Biochemist: A tryptophan on a strand, with helices and loops nearby, marks the site on our target, a TfoX N-terminal domain-containing protein from Pseudomonadota. The binder is a nanobody, numbered sequentially rather than by an antibody scheme.

The target: MTKLTGQGRALAEHYAGELSGWAPITTRPLFGAVALYRDGLVFAMVWKGSLYFKVDNASQADYVAAGSHALGYGNDHALKSYWEVPVDVIEDSERVLEWAQRAWSAALKAAKD

The starting binder: EVQLVESGGGLVKPGGSLRLSCAASGFTFNIVYRAWFRQAPGKEREFVSKITSGDIITYADSVKGRFTISRDNAKNSLYLQMNSLRAEDTAVYYCARIDLVGKPLERIWGQGTLVTVSS

Structure prediction before any mutation:
């Protein structure tokens, strides 16, 4: 438990650092995950060694095509709107940024509803 | 310093099975995940499956239900059980490991093992 929480925090801080050129990103623990915030709004999570981004109807097809899935448990619809970032994406910093910007757009849209 | 060596590839008929192995040598650091990729002739390398340090398993849709990823930490090994093989599965299969070492994630690749699925 402590080991997974410690790795989750370190990994979330790594991604926050990669995205810092785009925007100030903060991290906070959330029920065994670590959430990433921009402007007070969650757009990403790290859970059990994987990065998840907020997804909307416009972006979901790209996640499905890459073999991703929604965050794996709970019946809360909000958790079902977070999908695992494809490996090819998270290992390319330009692509991580592009997909993070789409996640931010999805988070903004969800917040207005 | 960390090296990954794949084995278990070969020629198999459609519908057959193979089990790939990936042995790691060197130190065990803060492993983020271990993965299999493949590259067919004339195509870009594509994701097949991964298993994270938290045991989250992900498969590409094209292999879901047919392939099973697993690990044996005592042997520093990663496995891919491939069942119901199809001609489309023909590729060089690569083992990869992503470690959290200092600031950047470090990606480590094996040299690959060839799987040919042919009549």
């Amino acid at each position: 438990m402590t080991k997974l929480t410690g790795q989750g925090r370190a990994l979330a801080e790594h991604y926050a650092g990669e995205l810092s050129g785009w925007a100030p990103i903060t991290t906070r623990p959330l029920f065994g995950a670590v959430a990433l915030y921009r402007d007070g709004l969650v757009f990403a999570m790290v859970w059990k060694g994987s990065l998840y981004f907020k997804v909307d109807n416009a972006s979901q097809a790209d996640y499905v095509a890459a073999g991703s899935h929604a965050l794996g448990y709970g019946n809360d619809h909000a958790l079902k709107s977070y999908w695992e970032v494809p490996v090819d994406v998270i290992e390319d910093s330009e692509r991580v940024l592009e997909w993070a910007q789409r996640a931010w757009s999805a988070a903004l849209k969800a917040a207005k509803d | 310093e960390v090296q990954l060596v794949e084995s278990g590839g070969g020629l198999v008929k459609p519908g057959g099975s193979l089990r790939l192995s990936c042995a790691a040598s060197g130190f065990t650091f803060n492993i983020v995940y271990r993965a299999w990729f493949r590259q067919a002739p004339g195509k870009e390398r594509e994701f097949v499956s991964k298993i994270t340090s938290g045991d989250i398993i992900t498969y590409a849709d094209s292999v879901k239900g047919r392939f099973t990823i697993s690990r044996d930490n005592a042997k520093n090994s990663l496995y891919l059980q491939m069942n119901s093989l199809r001609a489309e599965d023909t590729a060089v299969y690569y083992c990869a490991r992503i470690d959290l070492v200092g600031k950047p994630l470090e990606r480590i690749w094996g040299q690959g093992t060839l799987v040919t699925v042919s009549s």

Structural biologist: Every structure and binding outcome here is computed, not measured. Each variant is compared with its parent, the best design so far.

Biochemist: The starting binder has no reliable pose, so Asn30 in CDR1 has no assignable contacts. Is N30E affinity-enhancing, reducing or neutral?

Structural biologist: Neutral, by prediction. The binder still finds no settled position, and the parent stays.

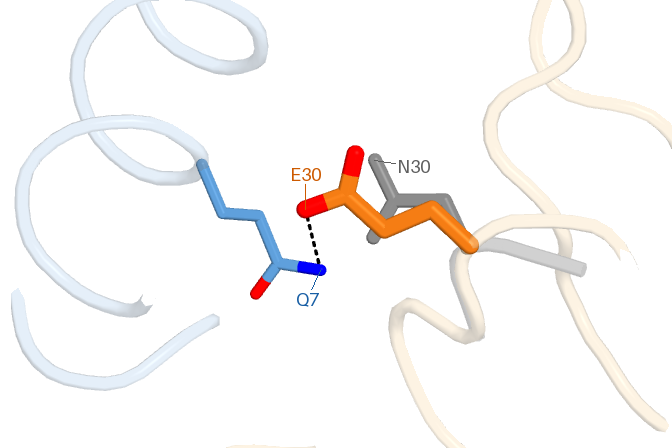
N30E near target Gln7, with the old side chain gray, the new one orange and target residues blue. The close-ups each come from a single predicted structure, whose polar contacts are dashed; only those that persist from model to model count as bonds in the text.

Biochemist: The partners of Ile98 in CDR3 are equally uncertain. Does I98A make a better binder than the parent?

Structural biologist: No, it is predicted to be poorer, and is dropped. Neither design docks convincingly, so contacts cannot say why.

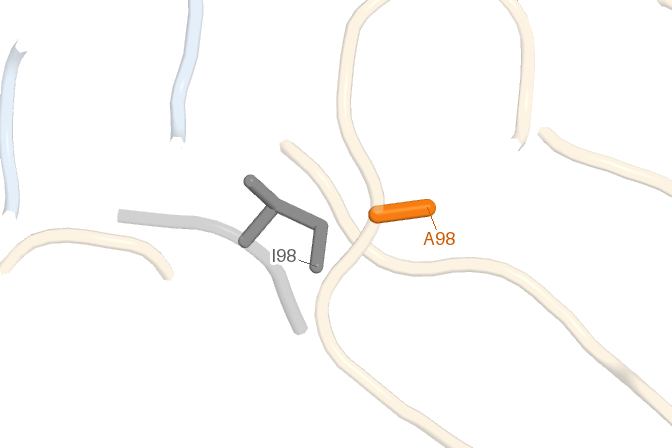
I98A, with the old binder overlaid on the new pose and no target residue close enough to draw.

Biochemist: Y33L+T52Q+G54Q+L105H spans all three CDRs, again with no dependable starting contacts. What happens to target engagement?

Structural biologist: It is predicted to weaken, so the parent stands. The pose remains unresolved, and no single edit can be blamed.

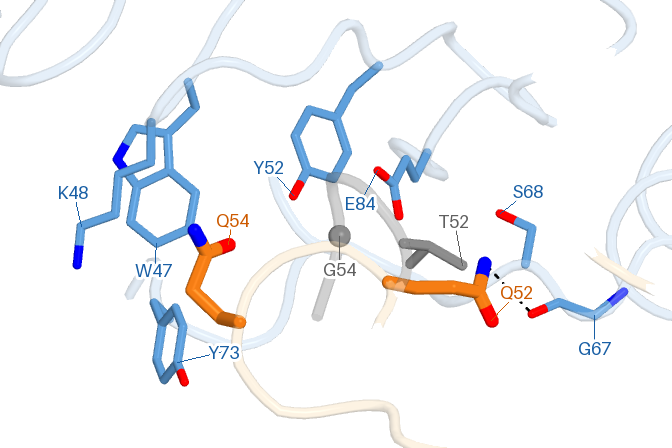
T52Q+G54Q near target Trp47, Lys48, Tyr52 and Glu84, with the old binder overlaid on the new pose.

Biochemist: Back to binder Ile98, still without defined partners. Verdict on I98L?

Structural biologist: Beneficial in the model, and carried forward. A credible pose appears, though Leu98 only grazes target Ile90. Moving the side chain's branch away from the backbone may help CDR3 settle.

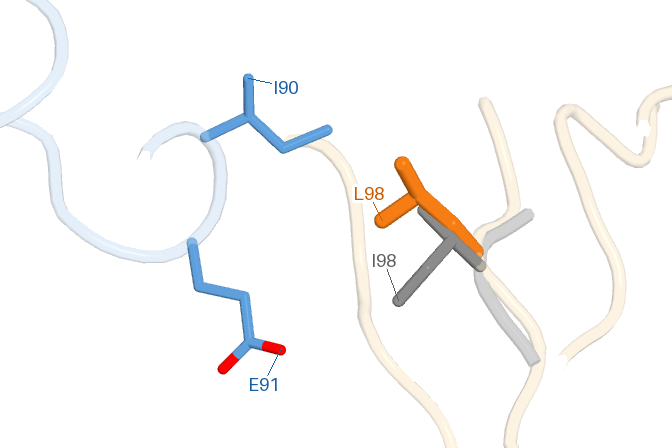
I98L near target Ile90 and Glu91.

Biochemist: Pro104 in CDR3 just brushes target His14. True or false: P104R boosts affinity.

Structural biologist: True, predicted affinity rises, making this the parent. Arg104 also only brushes His14, but binder Asn30 and the backbone of binder Ile31 gain hydrogen bonds to target Gln7. Removing proline's backbone constraint may let the binder seat differently.

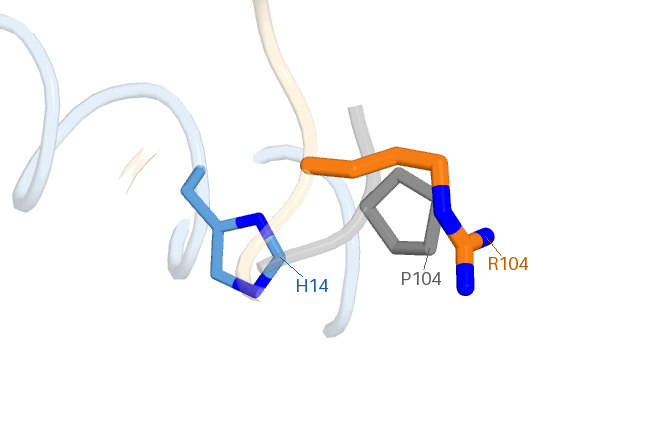
P104R near target His14, with the old binder overlaid on the new pose.

Biochemist: Ile56 in CDR2 rests against target Trp47 and Lys48. Plainly, does I56V help or harm binding?

Structural biologist: Neither, as modelled, so isoleucine stays. Valine keeps both contacts, suggesting that a slightly smaller branched hydrocarbon covers this patch adequately.

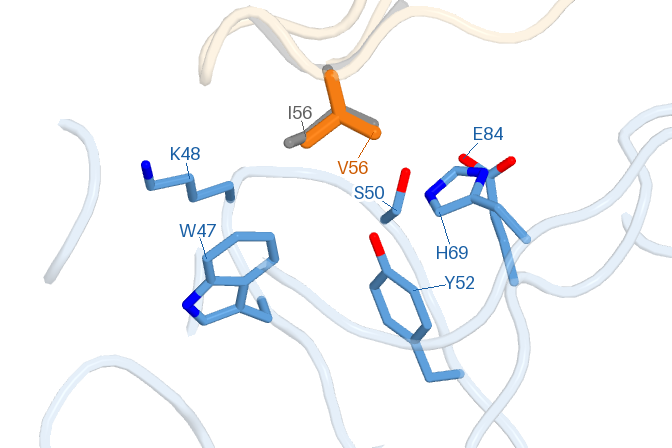
I56V beside target Trp47, Lys48, Ser50 and Tyr52.

Biochemist: Binder Leu98 now makes no consistent target contact. How would you categorise L98A?

Structural biologist: Affinity-enhancing by prediction, and it is kept. Ala98 has no steady partner either, but binder Val32 gains packing against target Gln7 and Gly49, and binder Leu100 against target Leu11. The effect looks indirect and dependent on context: alanine loses to isoleucine while the binder has Pro104, yet beats leucine alongside Arg104.

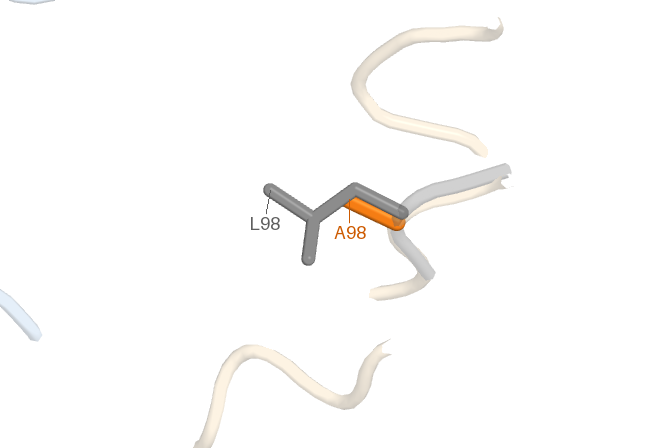
L98A, with no target residue close enough to draw.

Biochemist: Phe29 in CDR1 has no lasting contact with the target. Is the F29S variant a better binder?

Structural biologist: No, they are predicted to be on par, and the parent remains. Serine is similarly unengaged, so the ring appears dispensable for the interface.

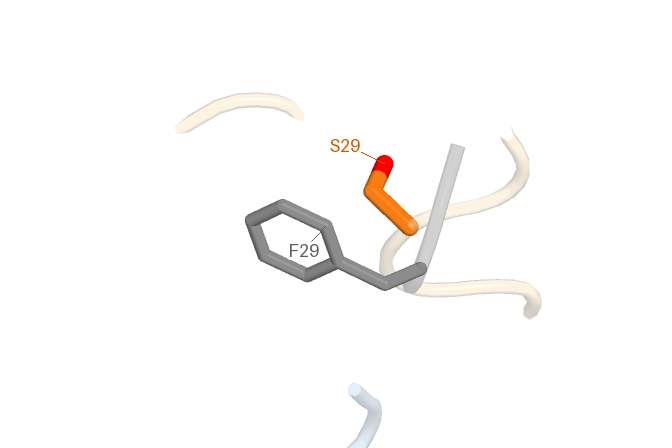
F29S, with no target residue within drawing range.

Biochemist: Asp99 in CDR3 also lacks a steady partner. What do you expect of D99V for engagement?

Structural biologist: No change is predicted, so aspartate stays. Valine picks up no stable contact, which may be why losing the charge matters little.

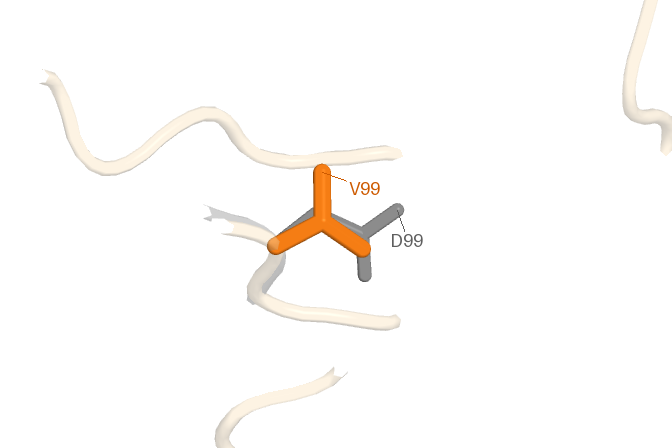
D99V, with no target residue near enough to show.

Biochemist: Binder Ile56 still lies against target Trp47 and Lys48. Your verdict on I56W?

Structural biologist: Severely detrimental in the prediction, and discarded. The binder loses its reliable pose. Since isoleucine and valine both fit, I infer that an indole is too bulky here.

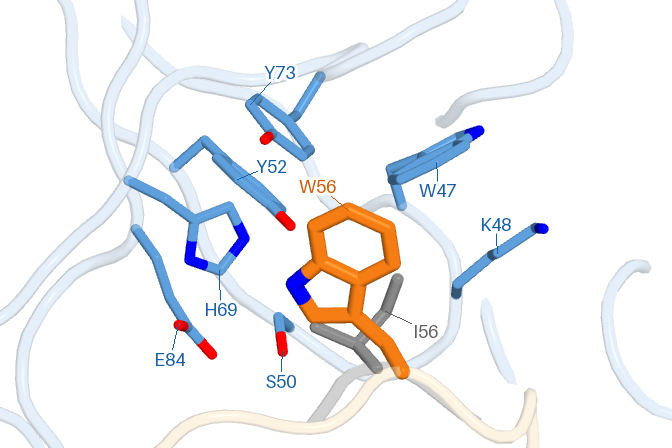
I56W beside target Trp47, Lys48, Tyr52 and Tyr73.

Biochemist: Binder Asn30 hydrogen-bonds to target Gln7. True or false: N30F raises affinity.

Structural biologist: False; computed affinity falls, and asparagine stays. Phe30 leans on Gln7, but its ring cannot replace the hydrogen bond. Binder Ile31 loses its backbone bond to Gln7, and binder Val32 its packing against target Gln7 and Gly49. A compact polar residue probably helps position CDR1 in this pose.

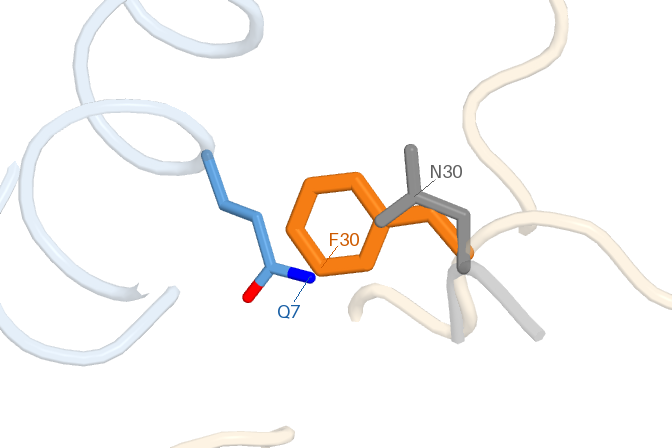
N30F beside target Gln7.

Biochemist: Take I56Y+L100F+K103P+R104P. Binder Ile56 contacts target Trp47 and Lys48, and binder Leu100 contacts target Gln7, Ala10 and Leu11. Binder Lys103 packs and forms a salt bridge with target Glu13, while its backbone bonds to target His14, which binder Arg104 skims. Does the set help or harm?

Structural biologist: It greatly harms predicted binding and is dropped. No trustworthy pose survives. Tyrosine at 56 may crowd the site as tryptophan seems to, but Phe100 or the prolines could also disrupt CDR3.

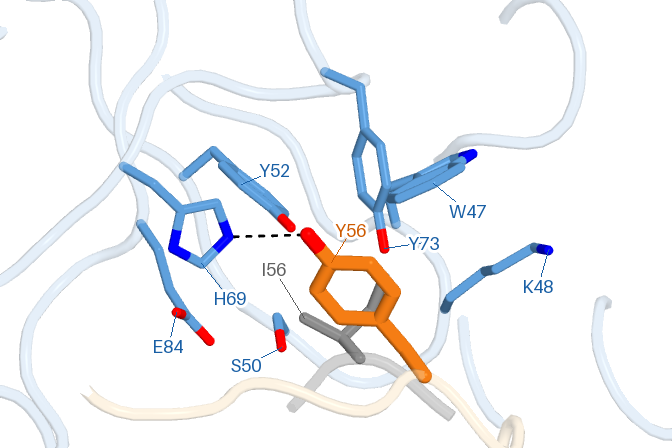
I56Y beside target Trp47, Lys48, Tyr52 and Tyr73.

Biochemist: Binder Ile31 bonds to target Gln7 through its backbone. Which category does I31F fall into?

Structural biologist: Affinity-reducing, as computed, so the parent holds. The backbone bond survives, but binder Tyr33 loses its packing against target Val87, and binder Lys50 its hydrogen bond to target Ser50. The larger ring may shift the neighbouring loops.

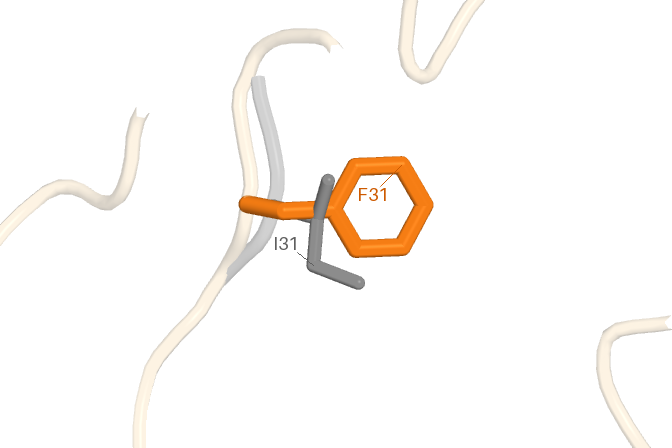
I31F, with no target residue close enough to draw.

Biochemist: Binder Arg104 makes only glancing contact with target His14. Does R104E bind better than the parent?

Structural biologist: No, they are level in the model, and arginine stays. Glutamate also skims His14, though binder Leu105 loses its backbone bond to that histidine. Tolerating charge reversal suggests that the earlier gain owes more to removing proline than to adding positive charge.

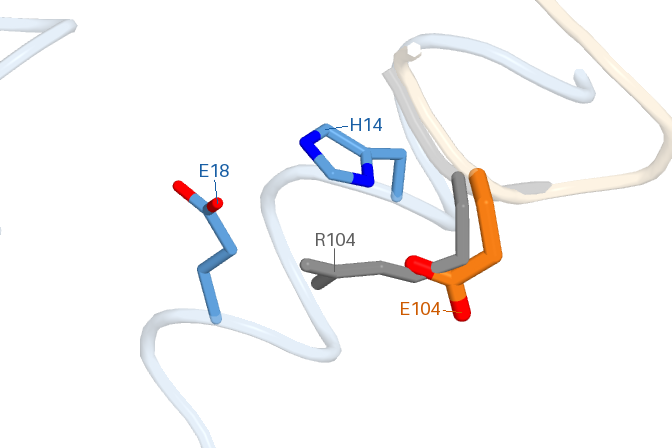
R104E near target His14 and Glu18.

Biochemist: Consider F29S+Y33W+R34Q+V101P. Binder Tyr33 sits against target Val87 and hydrogen-bonds to target Glu91, while binder Phe29, Arg34 and Val101 have no persistent contacts. What is the consequence for engagement?

Structural biologist: Stronger engagement is predicted, and all four edits carry forward. Trp33 keeps the Val87 contact without the Glu91 bond, and the other three remain unengaged. Packing is also lost between binder Lys50 and target Val87, binder Leu100 and target Gln7, and binder Lys103 and target Glu13. The contacts don't explain the gain, and no single edit can claim it.

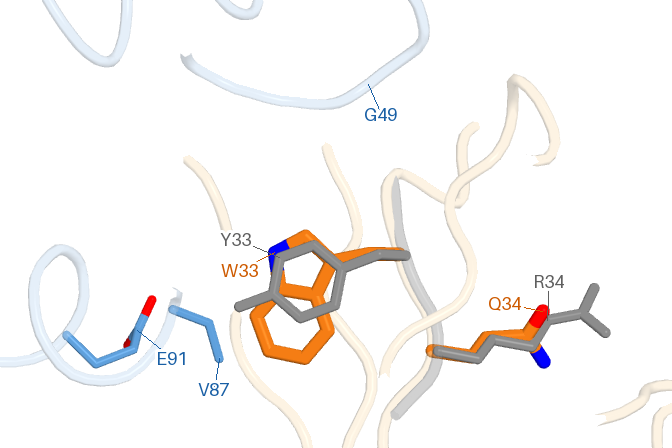
Y33W+R34Q near target Gly49, Val87 and Glu91.

Biochemist: Binder Val32 now touches target Gln7, Leu11 and Gly49, and binder Trp33 touches target Val87. Binder Ile56 meets target Trp47 and Lys48, and binder Leu100 meets target Ala10 and Leu11. Verdict on V32I+W33Y+I56Y+L100F?

Structural biologist: Strongly detrimental by prediction, so it is set aside. The binder can no longer be placed reliably. Three packing residues grow at once, making crowding plausible. That fits the other variants with a ring at 56, without isolating the cause.

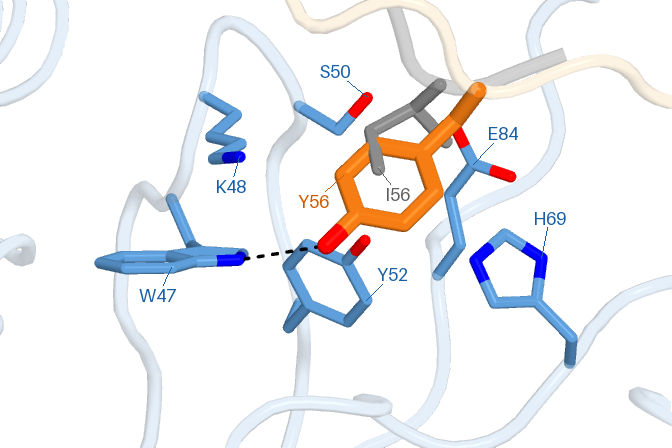
I56Y beside target Trp47, Lys48, Tyr52 and His69.

Biochemist: Binder Asn30 bonds to target Gln7, and binder Lys50 forms a salt bridge with target Glu84. Binder Lys103 grazes target His14, while binder Leu105 contacts target Leu11 and His14 and bonds to the latter through its backbone. True or false: N30Y+K50H+K103N+L105W boosts affinity.

Structural biologist: False; predicted affinity drops, and the parent stays. Tyr30 lies against target Gln7 and bonds to its backbone. His50 replaces the Glu84 salt bridge with a hydrogen bond and touches target Val87. Asn103 brushes target Ala10, and Trp105 keeps only the His14 packing.

Binder Trp33 and Phe47 gain packing against target Glu91 and Asp88, respectively. However, binder Ile31 and Val32 lose the same contacts as with N30F. A ring at 30 may again displace CDR1, though the other edits could contribute.

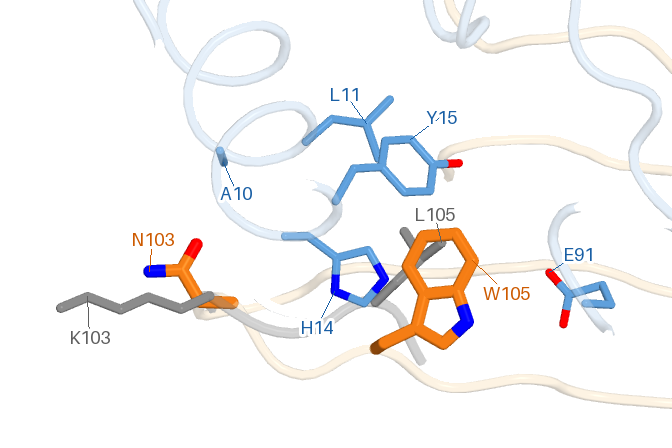
K103N+L105W near target Ala10, Leu11, His14, Tyr15 and Glu91.

Biochemist: Which design comes out best overall?

Structural biologist: The one carrying F29S+Y33W+R34Q+I98A+V101P+P104R. It is predicted to bind far better than the start, with a confidently modelled interface.

Its sequence: EVQLVESGGGLVKPGGSLRLSCAASGFTSNIVWQAWFRQAPGKEREFVSKITSGDIITYADSVKGRFTISRDNAKNSLYLQMNSLRAEDTAVYYCARADLPGKRLERIWGQGTLVTVSS

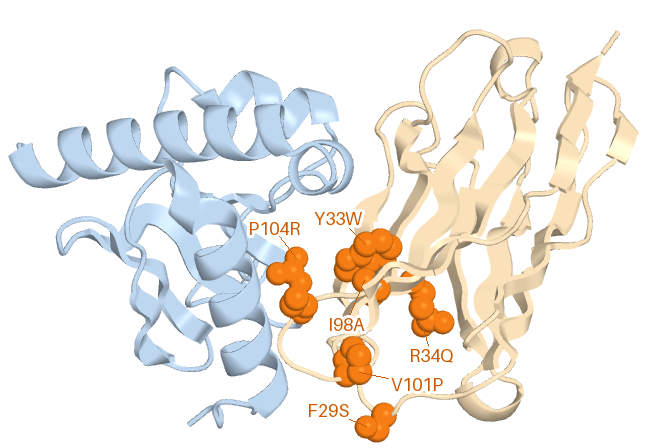
The final complex, with the target pale blue, the binder pale orange and side chains that differ from the start as orange spheres.

Biochemist: What does this target want from a binder?

Structural biologist: The predictions favor hydrogen bonds to target Gln7, supplied by binder Asn30, Ser53 and the Ile31 backbone. Beside these, the binder's aliphatic Val32, Leu100 and Leu105 gather around target Leu11, with Leu105 also holding target His14.

At target Trp47 and Lys48, they favor isoleucine or valine at binder position 56, while binder Thr52 and Gly54 bond to the Lys48 backbone. Target Val87 takes aromatic packing from binder Trp33, Phe37 and Phe47. The acidic residues take basic partners: target Glu84 pairs with binder Lys50, supported by a hydrogen bond from binder Thr58, and target Glu91 pairs with binder Arg107.

The predictions disfavor aromatic rings at binder positions 30, 31 and especially 56. They also favor replacing proline at 104 and, once it is gone, alanine at 98. Those two positions hardly meet the target, so they probably work by shaping the loops that do.